Q: The target is 8-oxo-dGTP diphosphatase from Clostridiaceae: MDRLIETIRRSSIQKVAAICYIVKYGKTLMLDRVKEPFSGYLVAPGGKKENNEDILSCIKREMYEETGIDIKEPELKVVTTEIGPDNYNWILYIFICDKFTGEVKESNEGKLVWVDIDRLDEERLNKIDKDLLPYVFSNKKYLIYLSYDEQKNCTIESIEELNL

The starting binder is a nanobody, numbered sequentially along its chain: QVQLVESGGGLVQAGGTLKLSCAASGSISDVVMMAWYRQAPGKQRELVASIVLGRRISYADSVKGRFTISKDNAENTLYLRMNSLKPEDTAVYYCKALVLPSSKFRNYWGQGTQVTVSS

In silico complex, binder last:
């Protein structure tokens, strides 16, 4: 832990991203990526935060850009702090949302598919995305610390419940 | 370790109303989704209504405005109130619970209750 904290303090740039699991009819909207590093994997839609916007504006913009959907009242479930080699230093905000308008449109990032929530463990999600599902699909909120090694293996370093 | 028992099915005329119940017991603290499915003879089982995390409700288009899903947390019972029933609603109705205590998914199903809507 002390080396992890020291690495974070020495990083000159910390990046922020957001993703959202849209829920409809027991399904969630996933992006079947065509670009590396996650080509052939399903990921929740989202993207990088810009410096001139807050996190709610970010997730609403990213959802519209990637899916054509206007989300309403997204609910924050998990915040990760993620560190790894080569100054990898991210905060990820993970939302759930069941209120939205608009129709799903094609994305340049890949194909959008509605996936049954009860079968997400059978789908090609990254291991860490699967491991986080119990915290995302929970009545509680969490702060989760993640580290990546040089082989891009992810370790959950700590899980703290947020009392909000 | 979750047991689900449906009740409330039966024979009803078109335009009628039924209320289905699904009593849940066992290790239910980690249930993240409960749902009603139905299966007509010779057809695939289809989702009718769901509740995710106790409050995020969704309905199949074919039942919107006619069916209402709800849950009584004190009694651990899931309900489906079915109004304005049509012959095409005839099916065996199943209760389902999704438990997600870790990255492994556990699905539990009831035995089903028959709903028959006569024209």
């Amino acid at each position: 832990m002390d080396r992890l904290i020291e690495t974070i303090r020495r990083s000159s740039i910390q990046k922020v991203a957001a993703i959202c699991y849209i829920v409809k009819y027991g399904k969630t909207l996933m992006l079947d990526r065509v670009k590396e590093p996650f080509s052939g994997y399903l990921v929740a839609p989202g993207g990088k935060k810009e410096n001139n916007e807050d996190i709610l504006s970010c997730i609403k913009r990213e959802m519209y850009e990637e899916t054509g959907i206007d989300i309403k009242e997204p609910e924050l479930k998990v915040v990760t702090t993620e560190i790894g080699p080569d100054n990898y230093n991210w905060i990820l905000y993970i939302f759930i949302c069941d209120k939205f308008t608009g129709e799903v449109k094609e994305s340049n990032e890949g194909k959008l598919v509605w996936v049954d929530i009860d079968r997400l463990d059978e789908e090609r999600l990254n291991k860490i995305d699967k491991d986080l599902l119990p915290y995302v699909f929970s009545n509680k909120k969490y702060l989760i610390y993640l580290s990546y090694d040089e082989q891009k293996n992810c370790t959950i370093e700590s899980i703290e419940e947020l009392n909000l | 370790q979750v047991q689900l028992v449906e009740s409330g099915g039966g024979l009803v005329q078109a335009g009628g109303t039924l209320k289905l119940s699904c009593a849940a017991s066992g290790s239910i603290s980690d249930v993240v989704m409960m749902a009603w499915y139905r299966q007509a003879p010779g057809k695939q089982r289809e989702l009718v209504a769901s509740i995710v995390l106790g409050r995020r409700i969704s309905y199949a288009d074919s039942v919107k405005g006619r069916f209402t899903i709800s849950k009584d947390n004190a009694e651990n019972t899931l309900y489906l109130r079915m109004n304005s029933l049509k012959p095409e609603d005839t099916a065996v109705y199943y209760c389902k619970a999704l438990v997600l205590p870790s990255s492994k998914f556990r699905n539990y199903w009831g035995q089903g209750t028959q709903v028959t809507v006569s024209s």

A: All structures and binding effects discussed here are inferred by computation, not measured.

Q: What does V32I do in the binder's CDR1?

A: It ranks lower than the starting design. Binder Val32 rests against Phe137 in a target loop, but with isoleucine the complex cannot be placed with confidence. The extra carbon may crowd this spot, though there are no reliable new contacts to confirm that.

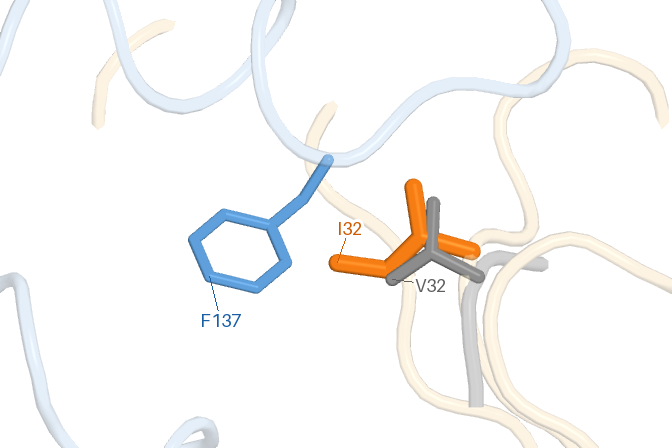
V32I is shown beside target Phe137, with the old side chain in gray, the new one in orange and target residues in blue. Each close-up shows one of several predicted models, with close polar atoms joined by dashes; the text follows the consensus of the predictions, so the two can differ.

Q: How does the starting design fare with R56Y, in CDR2?

A: It is predicted to bind more tightly and becomes the current lead. Binder Arg56 forms salt bridges with target Glu75 and Asp98 and lies against Ile96 and Asp98. Tyrosine gives up the salt bridges, but keeps the packing and hydrogen-bonds to Glu75. A rigid ring with a polar tip probably suits this mix of nonpolar and acidic surface better than a flexible, charged chain.

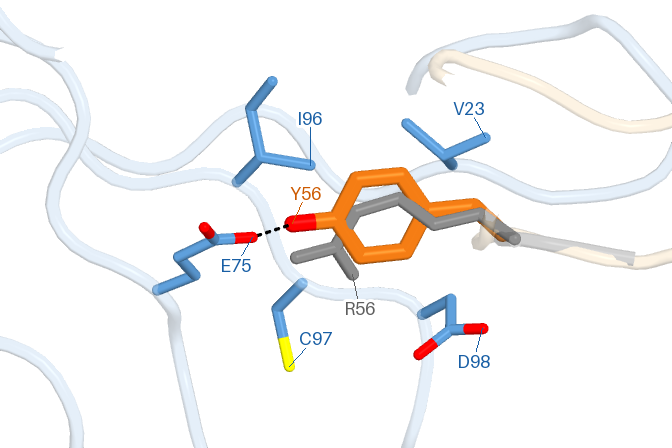
R56Y is shown with target Val23, Glu75, Ile96 and Asp98.

Q: What about S58D, also in CDR2?

A: It ranks about the same, so Ser58 stays. The binder's serine sits against target Tyr25 and hydrogen-bonds to its backbone. Aspartate does both and also touches target Lys24, without a clear gain. Either small polar side chain seems able to do this job.

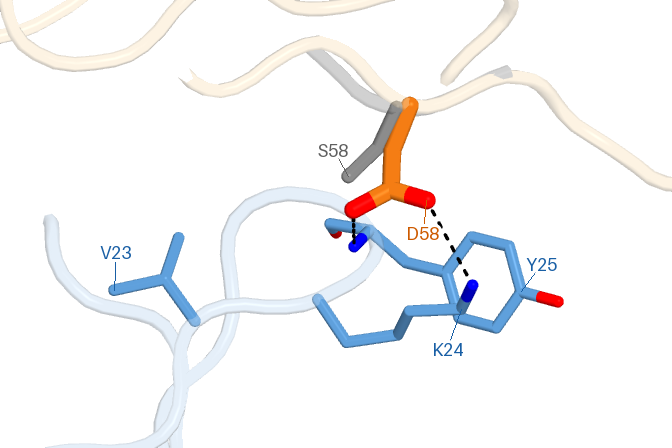
S58D is shown with target Val23, Lys24 and Tyr25.

Q: What happens with F105Y, in CDR3?

A: This substitution is expected to hurt and is dropped. Binder Phe105 lies against target Asp118, Leu120, Asp121 and Leu133, with its backbone hydrogen-bonded to Asp121. Tyrosine keeps that bond but trades Leu133 for Ile117. Its hydroxyl finds no evident partner, so it may add bulk and polarity for no return.

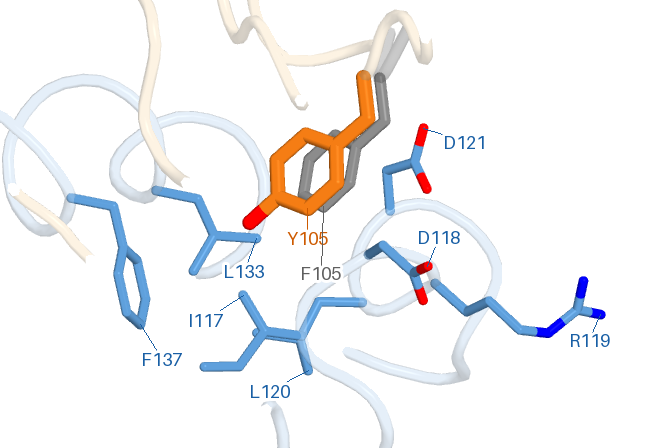
F105Y is shown with target Ile117, Asp118, Leu120, Asp121 and Leu133.

Q: And S58I+N107H, in CDR2 and CDR3?

A: The pair ranks far worse than the current lead, and no dependable binding arrangement emerges. Isoleucine cannot make the side-chain hydrogen bond to the target's Tyr25 backbone that serine and aspartate both allow. That is a plausible cause, but the replacement of binder Asn107, which only grazes target Asp118, could also contribute.

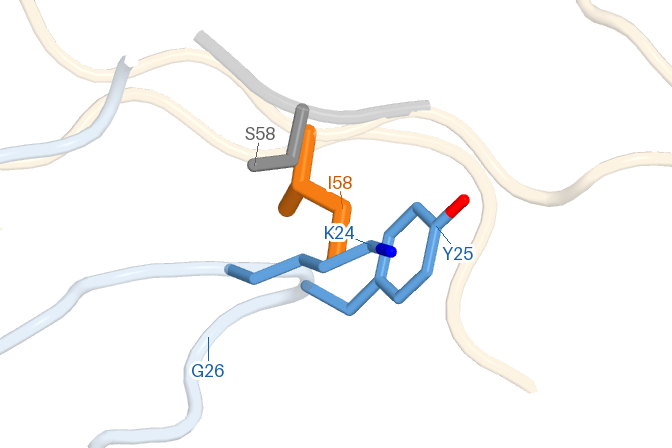
S58I is shown near target Lys24, Tyr25 and Gly26, with the variant laid onto the earlier design's pose.

Q: How does L98V do, in CDR3?

A: It outperforms the current lead in silico and replaces it. Binder Leu98 touches target Ile117 and Asp118, whereas the shorter valine touches only Asp118. Elsewhere, binder Tyr56 gains contact with Val23, Asn107 settles against Asp118, and Phe105 trades Leu133 for Ile117, while binder Lys96 loses its packing against Asp118. The smaller side chain may let the binder seat itself more comfortably.

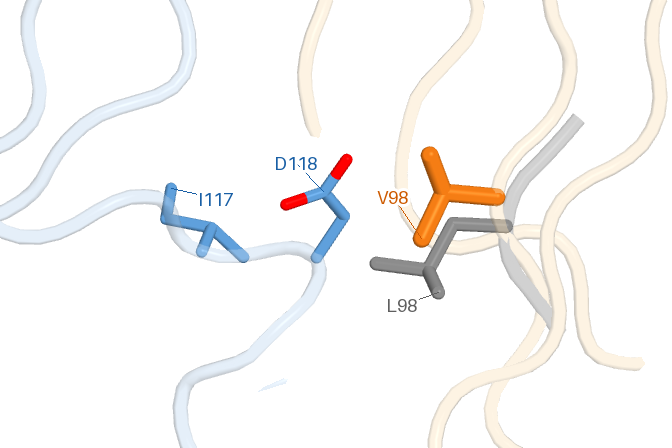
L98V is shown with target Ile117 and Asp118.

Q: What comes of I28L+L100F+F105L?

A: Together they rank higher, and all three are carried forward. Binder position 28, in CDR1, has no lasting contact with the target in either form. In CDR3, Phe100 covers the target's helical Leu133 and Pro134, as leucine does. Leu105 exchanges Ile117 for Arg119 while keeping Asp118, Leu120 and the backbone bond to Asp121.

Binder Lys96 also regains its packing against Asp118, and Asn107 switches from packing against that residue to hydrogen-bonding with its backbone. CDR3 seems to fit this target loop better, but this design alone cannot apportion the credit.

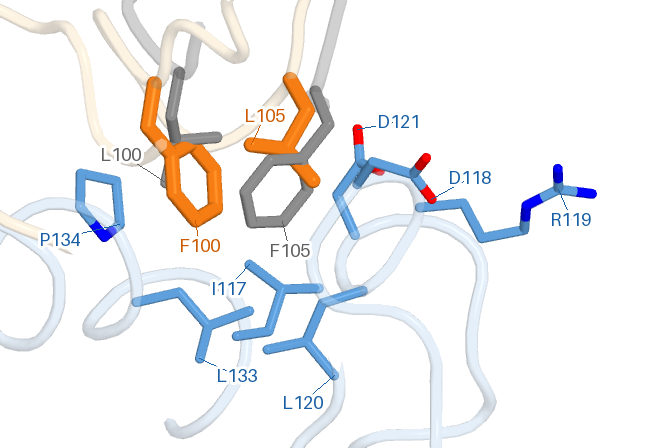
F105L and L100F are shown with target Ile117 through Asp121, Leu133 and Pro134.

Q: What is the effect of V32F+Y56F, in CDR1 and CDR2?

A: The design is predicted to bind much more weakly and is set aside. Binder Phe32 reaches target Ile117 as well as Phe137. Phe56 keeps tyrosine's packing against Val23, Ile96 and Asp98, but has no hydroxyl to bond with Glu75.

New contacts appear from binder Tyr37 to Asp118, Val52 to Val23 and Ser103 to Lys130. However, binder Lys96 loses its packing against Asp118, Asn107 its bond to that residue, and Leu105 its contact with Leu120. Bulk at 32, the missing hydroxyl or both could be responsible.

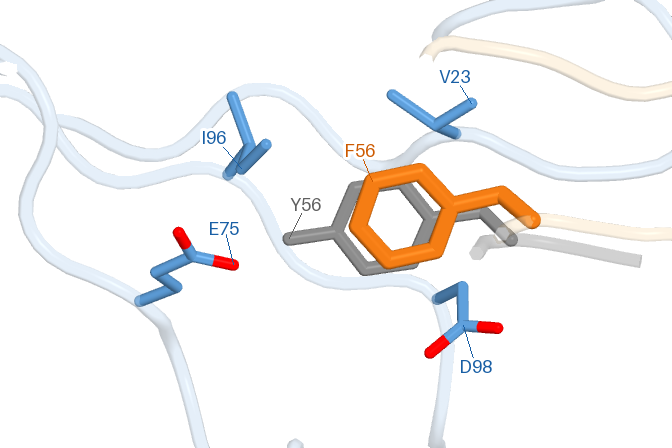
Y56F is shown with target Val23, Glu75, Ile96 and Asp98.

Q: What does V98L do in the current lead?

A: It ranks far lower, so valine stays. Binder Leu98 again reaches target Ile117 in addition to Asp118, with no other evident change. The contacts alone do not explain so large a drop. Still, valine comes out ahead in both backgrounds, which suggests that room here is limited.

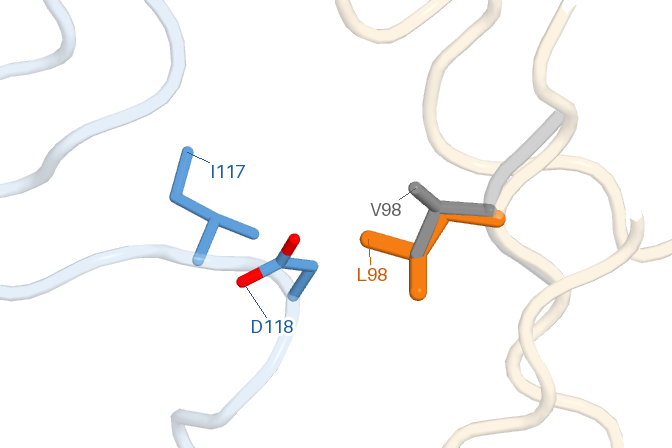
V98L is shown with target Ile117 and Asp118.

Q: How about M33N+Y56N+N107R, which spans all three CDRs?

A: This design underperforms badly in silico, and its position on the target is uncertain. In the current lead, binder Met33 rests on target Gly26, Tyr56 spans Val23, Glu75, Ile96 and Asp98, and Asn107 bonds to the Asp118 backbone. The asparagines offer less nonpolar surface, and arginine is much longer than the residue it replaces. Any of these changes might disrupt the interface.

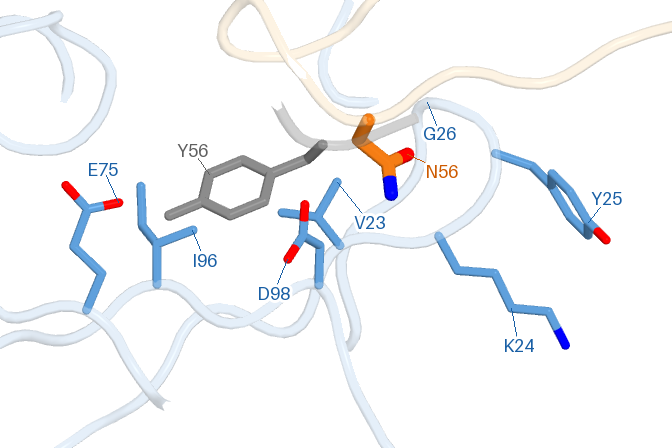
Y56N is shown with target Val23, Tyr25, Glu75, Ile96 and Asp98.

Q: What does L105F do by itself?

A: It is expected to hurt considerably, and leucine is kept. Binder Phe105 retains the backbone bond to target Asp121 but touches Ile117 instead of Arg119. Binder Lys96 loses its packing against Asp118, and Asn107 loses its hydrogen bond there. This isolates leucine as valuable in the current lead, perhaps because a ring keeps the rest of CDR3 from settling against Asp118.

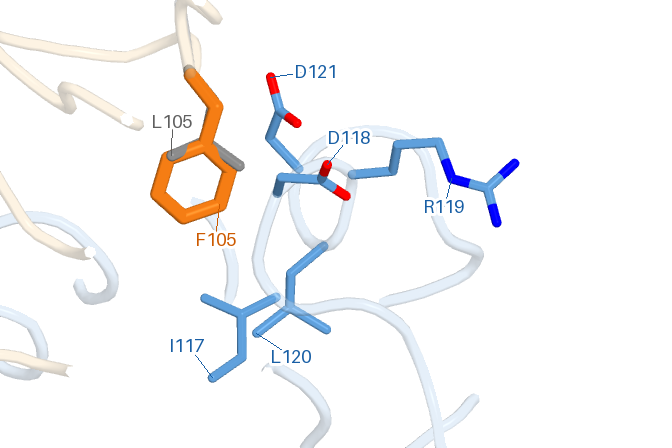
L105F is shown with target Ile117, Asp118, Arg119, Leu120 and Asp121.

Q: How does R55K+S102G fare, in CDR2 and CDR3?

A: It ranks better and becomes the current lead. Binder Lys55 keeps the salt bridge that arginine makes with target Glu75, while Gly102, like serine, only brushes target Pro134. The contacts do not account for the gain. Glycine might ease the bend of CDR3, or lysine might fit better, but neither is tested alone.

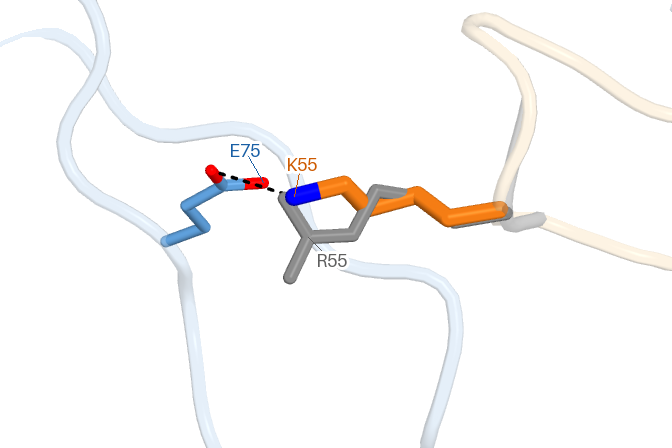
R55K is shown with target Glu75.

Q: What follows from Y56Q?

A: Much weaker binding is predicted, so tyrosine stays. Binder Gln56 still touches target Val23 and Asp98, but loses the Ile96 packing and the Glu75 hydrogen bond. Binder Val52 picks up a contact with Val23, apparently too little to compensate. Polarity alone seems insufficient here, where tyrosine supplies both a broad face and a well-placed hydroxyl.

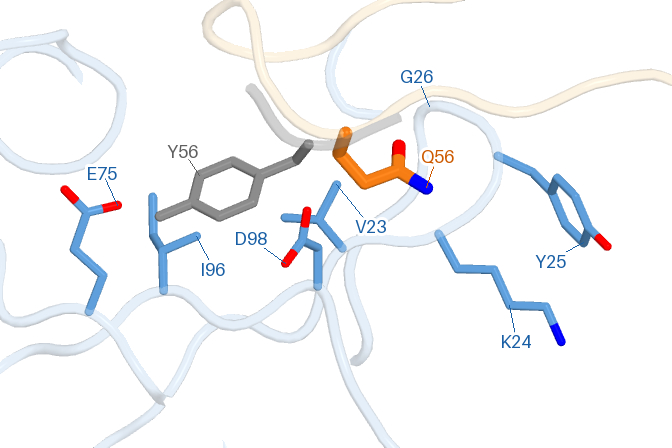
Y56Q is shown with target Val23, Glu75, Ile96 and Asp98.

Q: And L53V+G102R, in CDR2 and CDR3?

A: The combination ranks lower and is not kept. Binder Val53 touches target Phe137 and Ser138, as leucine does, and Arg102 still only skims Pro134. Binder Val52 gains contacts with Ile117 and Phe137, and Phe100 with Asp121, so lost contacts are not the explanation. Valine may fill its site less well, or arginine may restrict a loop that glycine leaves flexible.

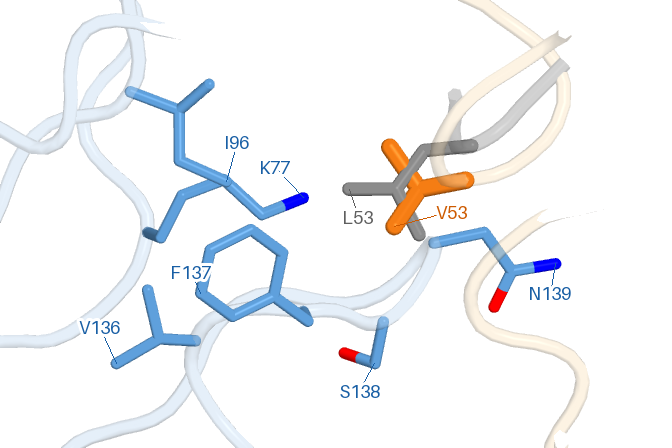
L53V is shown with target Lys77, Ile96, Phe137 and Ser138.

Q: What happens with L53Y+Y56W+Y59N, all in CDR2?

A: It ranks far worse, with no trustworthy model of the complex. Larger rings replace binder Leu53, which lies against target Phe137 and Ser138, and Tyr56, whose hydroxyl can bond to Glu75. Crowding is plausible. Binder Tyr59 bonds to target Tyr25 through its own backbone, which asparagine could also do, though losing the ring might unsettle CDR2. The effects cannot be separated.

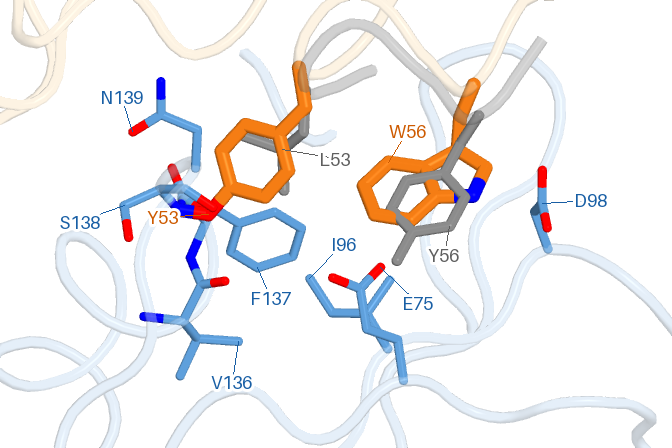
L53Y and Y56W are shown with target Glu75, Ile96, Asp98, Phe137 and Ser138.

Q: What does F100D+S103R do in CDR3?

A: It underperforms in silico, leaving the current lead in place. Binder Asp100 keeps contact with target Pro134 but loses Leu133, and Arg103, like serine, hardly reaches target Asp121, forming no salt bridge. A short, charged side chain is probably a poor match for the nonpolar patch that phenylalanine covers, although the arginine may share the blame.

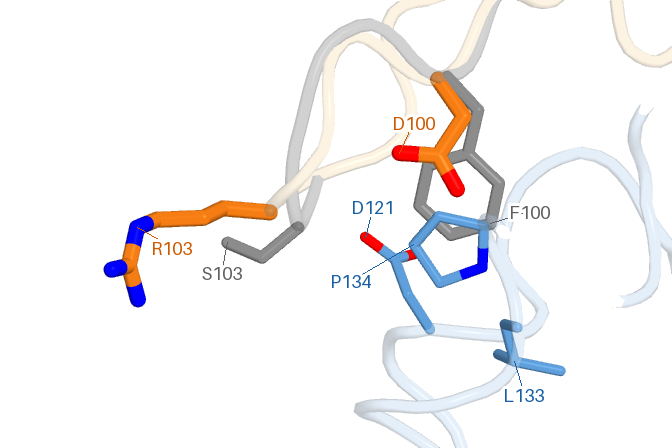
F100D and S103R are shown with target Asp121, Leu133 and Pro134.

Q: Which design is best overall?

A: The one that combines I28L+R55K+R56Y+L98V+L100F+S102G+F105L. It ranks far higher than the start, and its interface is predicted with confidence.

Its sequence is: QVQLVESGGGLVQAGGTLKLSCAASGSLSDVVMMAWYRQAPGKQRELVASIVLGKYISYADSVKGRFTISKDNAENTLYLRMNSLKPEDTAVYYCKAVVFPGSKLRNYWGQGTQVTVSS

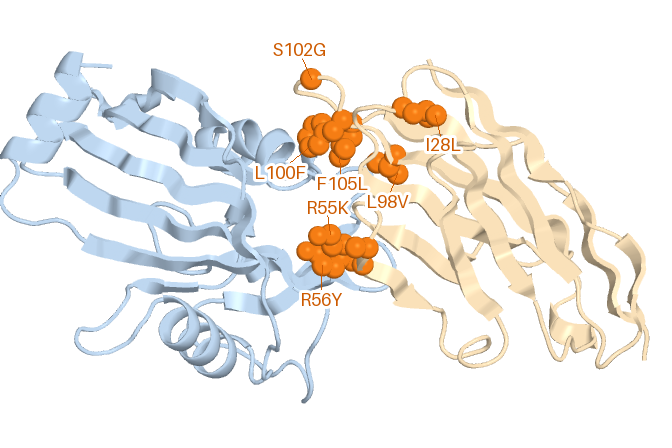
The whole final complex is shown with the target in pale blue, the binder in pale orange and the side chains that differ from the start as orange spheres.

Q: What does this target want from a binder?

A: The predictions favor tyrosine at binder position 56, packed against target Val23, Ile96 and Asp98 and bonded to Glu75, with a positive charge at 55 also meeting Glu75. Position 58 suits a small polar side chain that bonds to the target's Tyr25 backbone. Binder Leu47, Tyr59 and Asp61 also engage Tyr25, and Met33 rests on neighboring Gly26.

Along the target loop around Asp118, the predictions favor modest aliphatic side chains, valine at 98 and leucine at 105, alongside a salt bridge from binder Lys96 and a hydrogen bond from Asn107. Binder Val32 and Leu53 cover target Phe137, and a hydrophobic residue at 100 appears to suit Leu133 and Pro134.

The clearest things to avoid are isoleucine at 32, glutamine at 56, leucine at 98 and aromatic rings at 105. Losing the hydroxyl at 56, making 58 nonpolar and putting a charge at 100 also look unfavorable, though those changes are seen only in combination with others. Extra contacts are no guarantee of tighter predicted binding, and near Asp118 the smaller side chains rank better.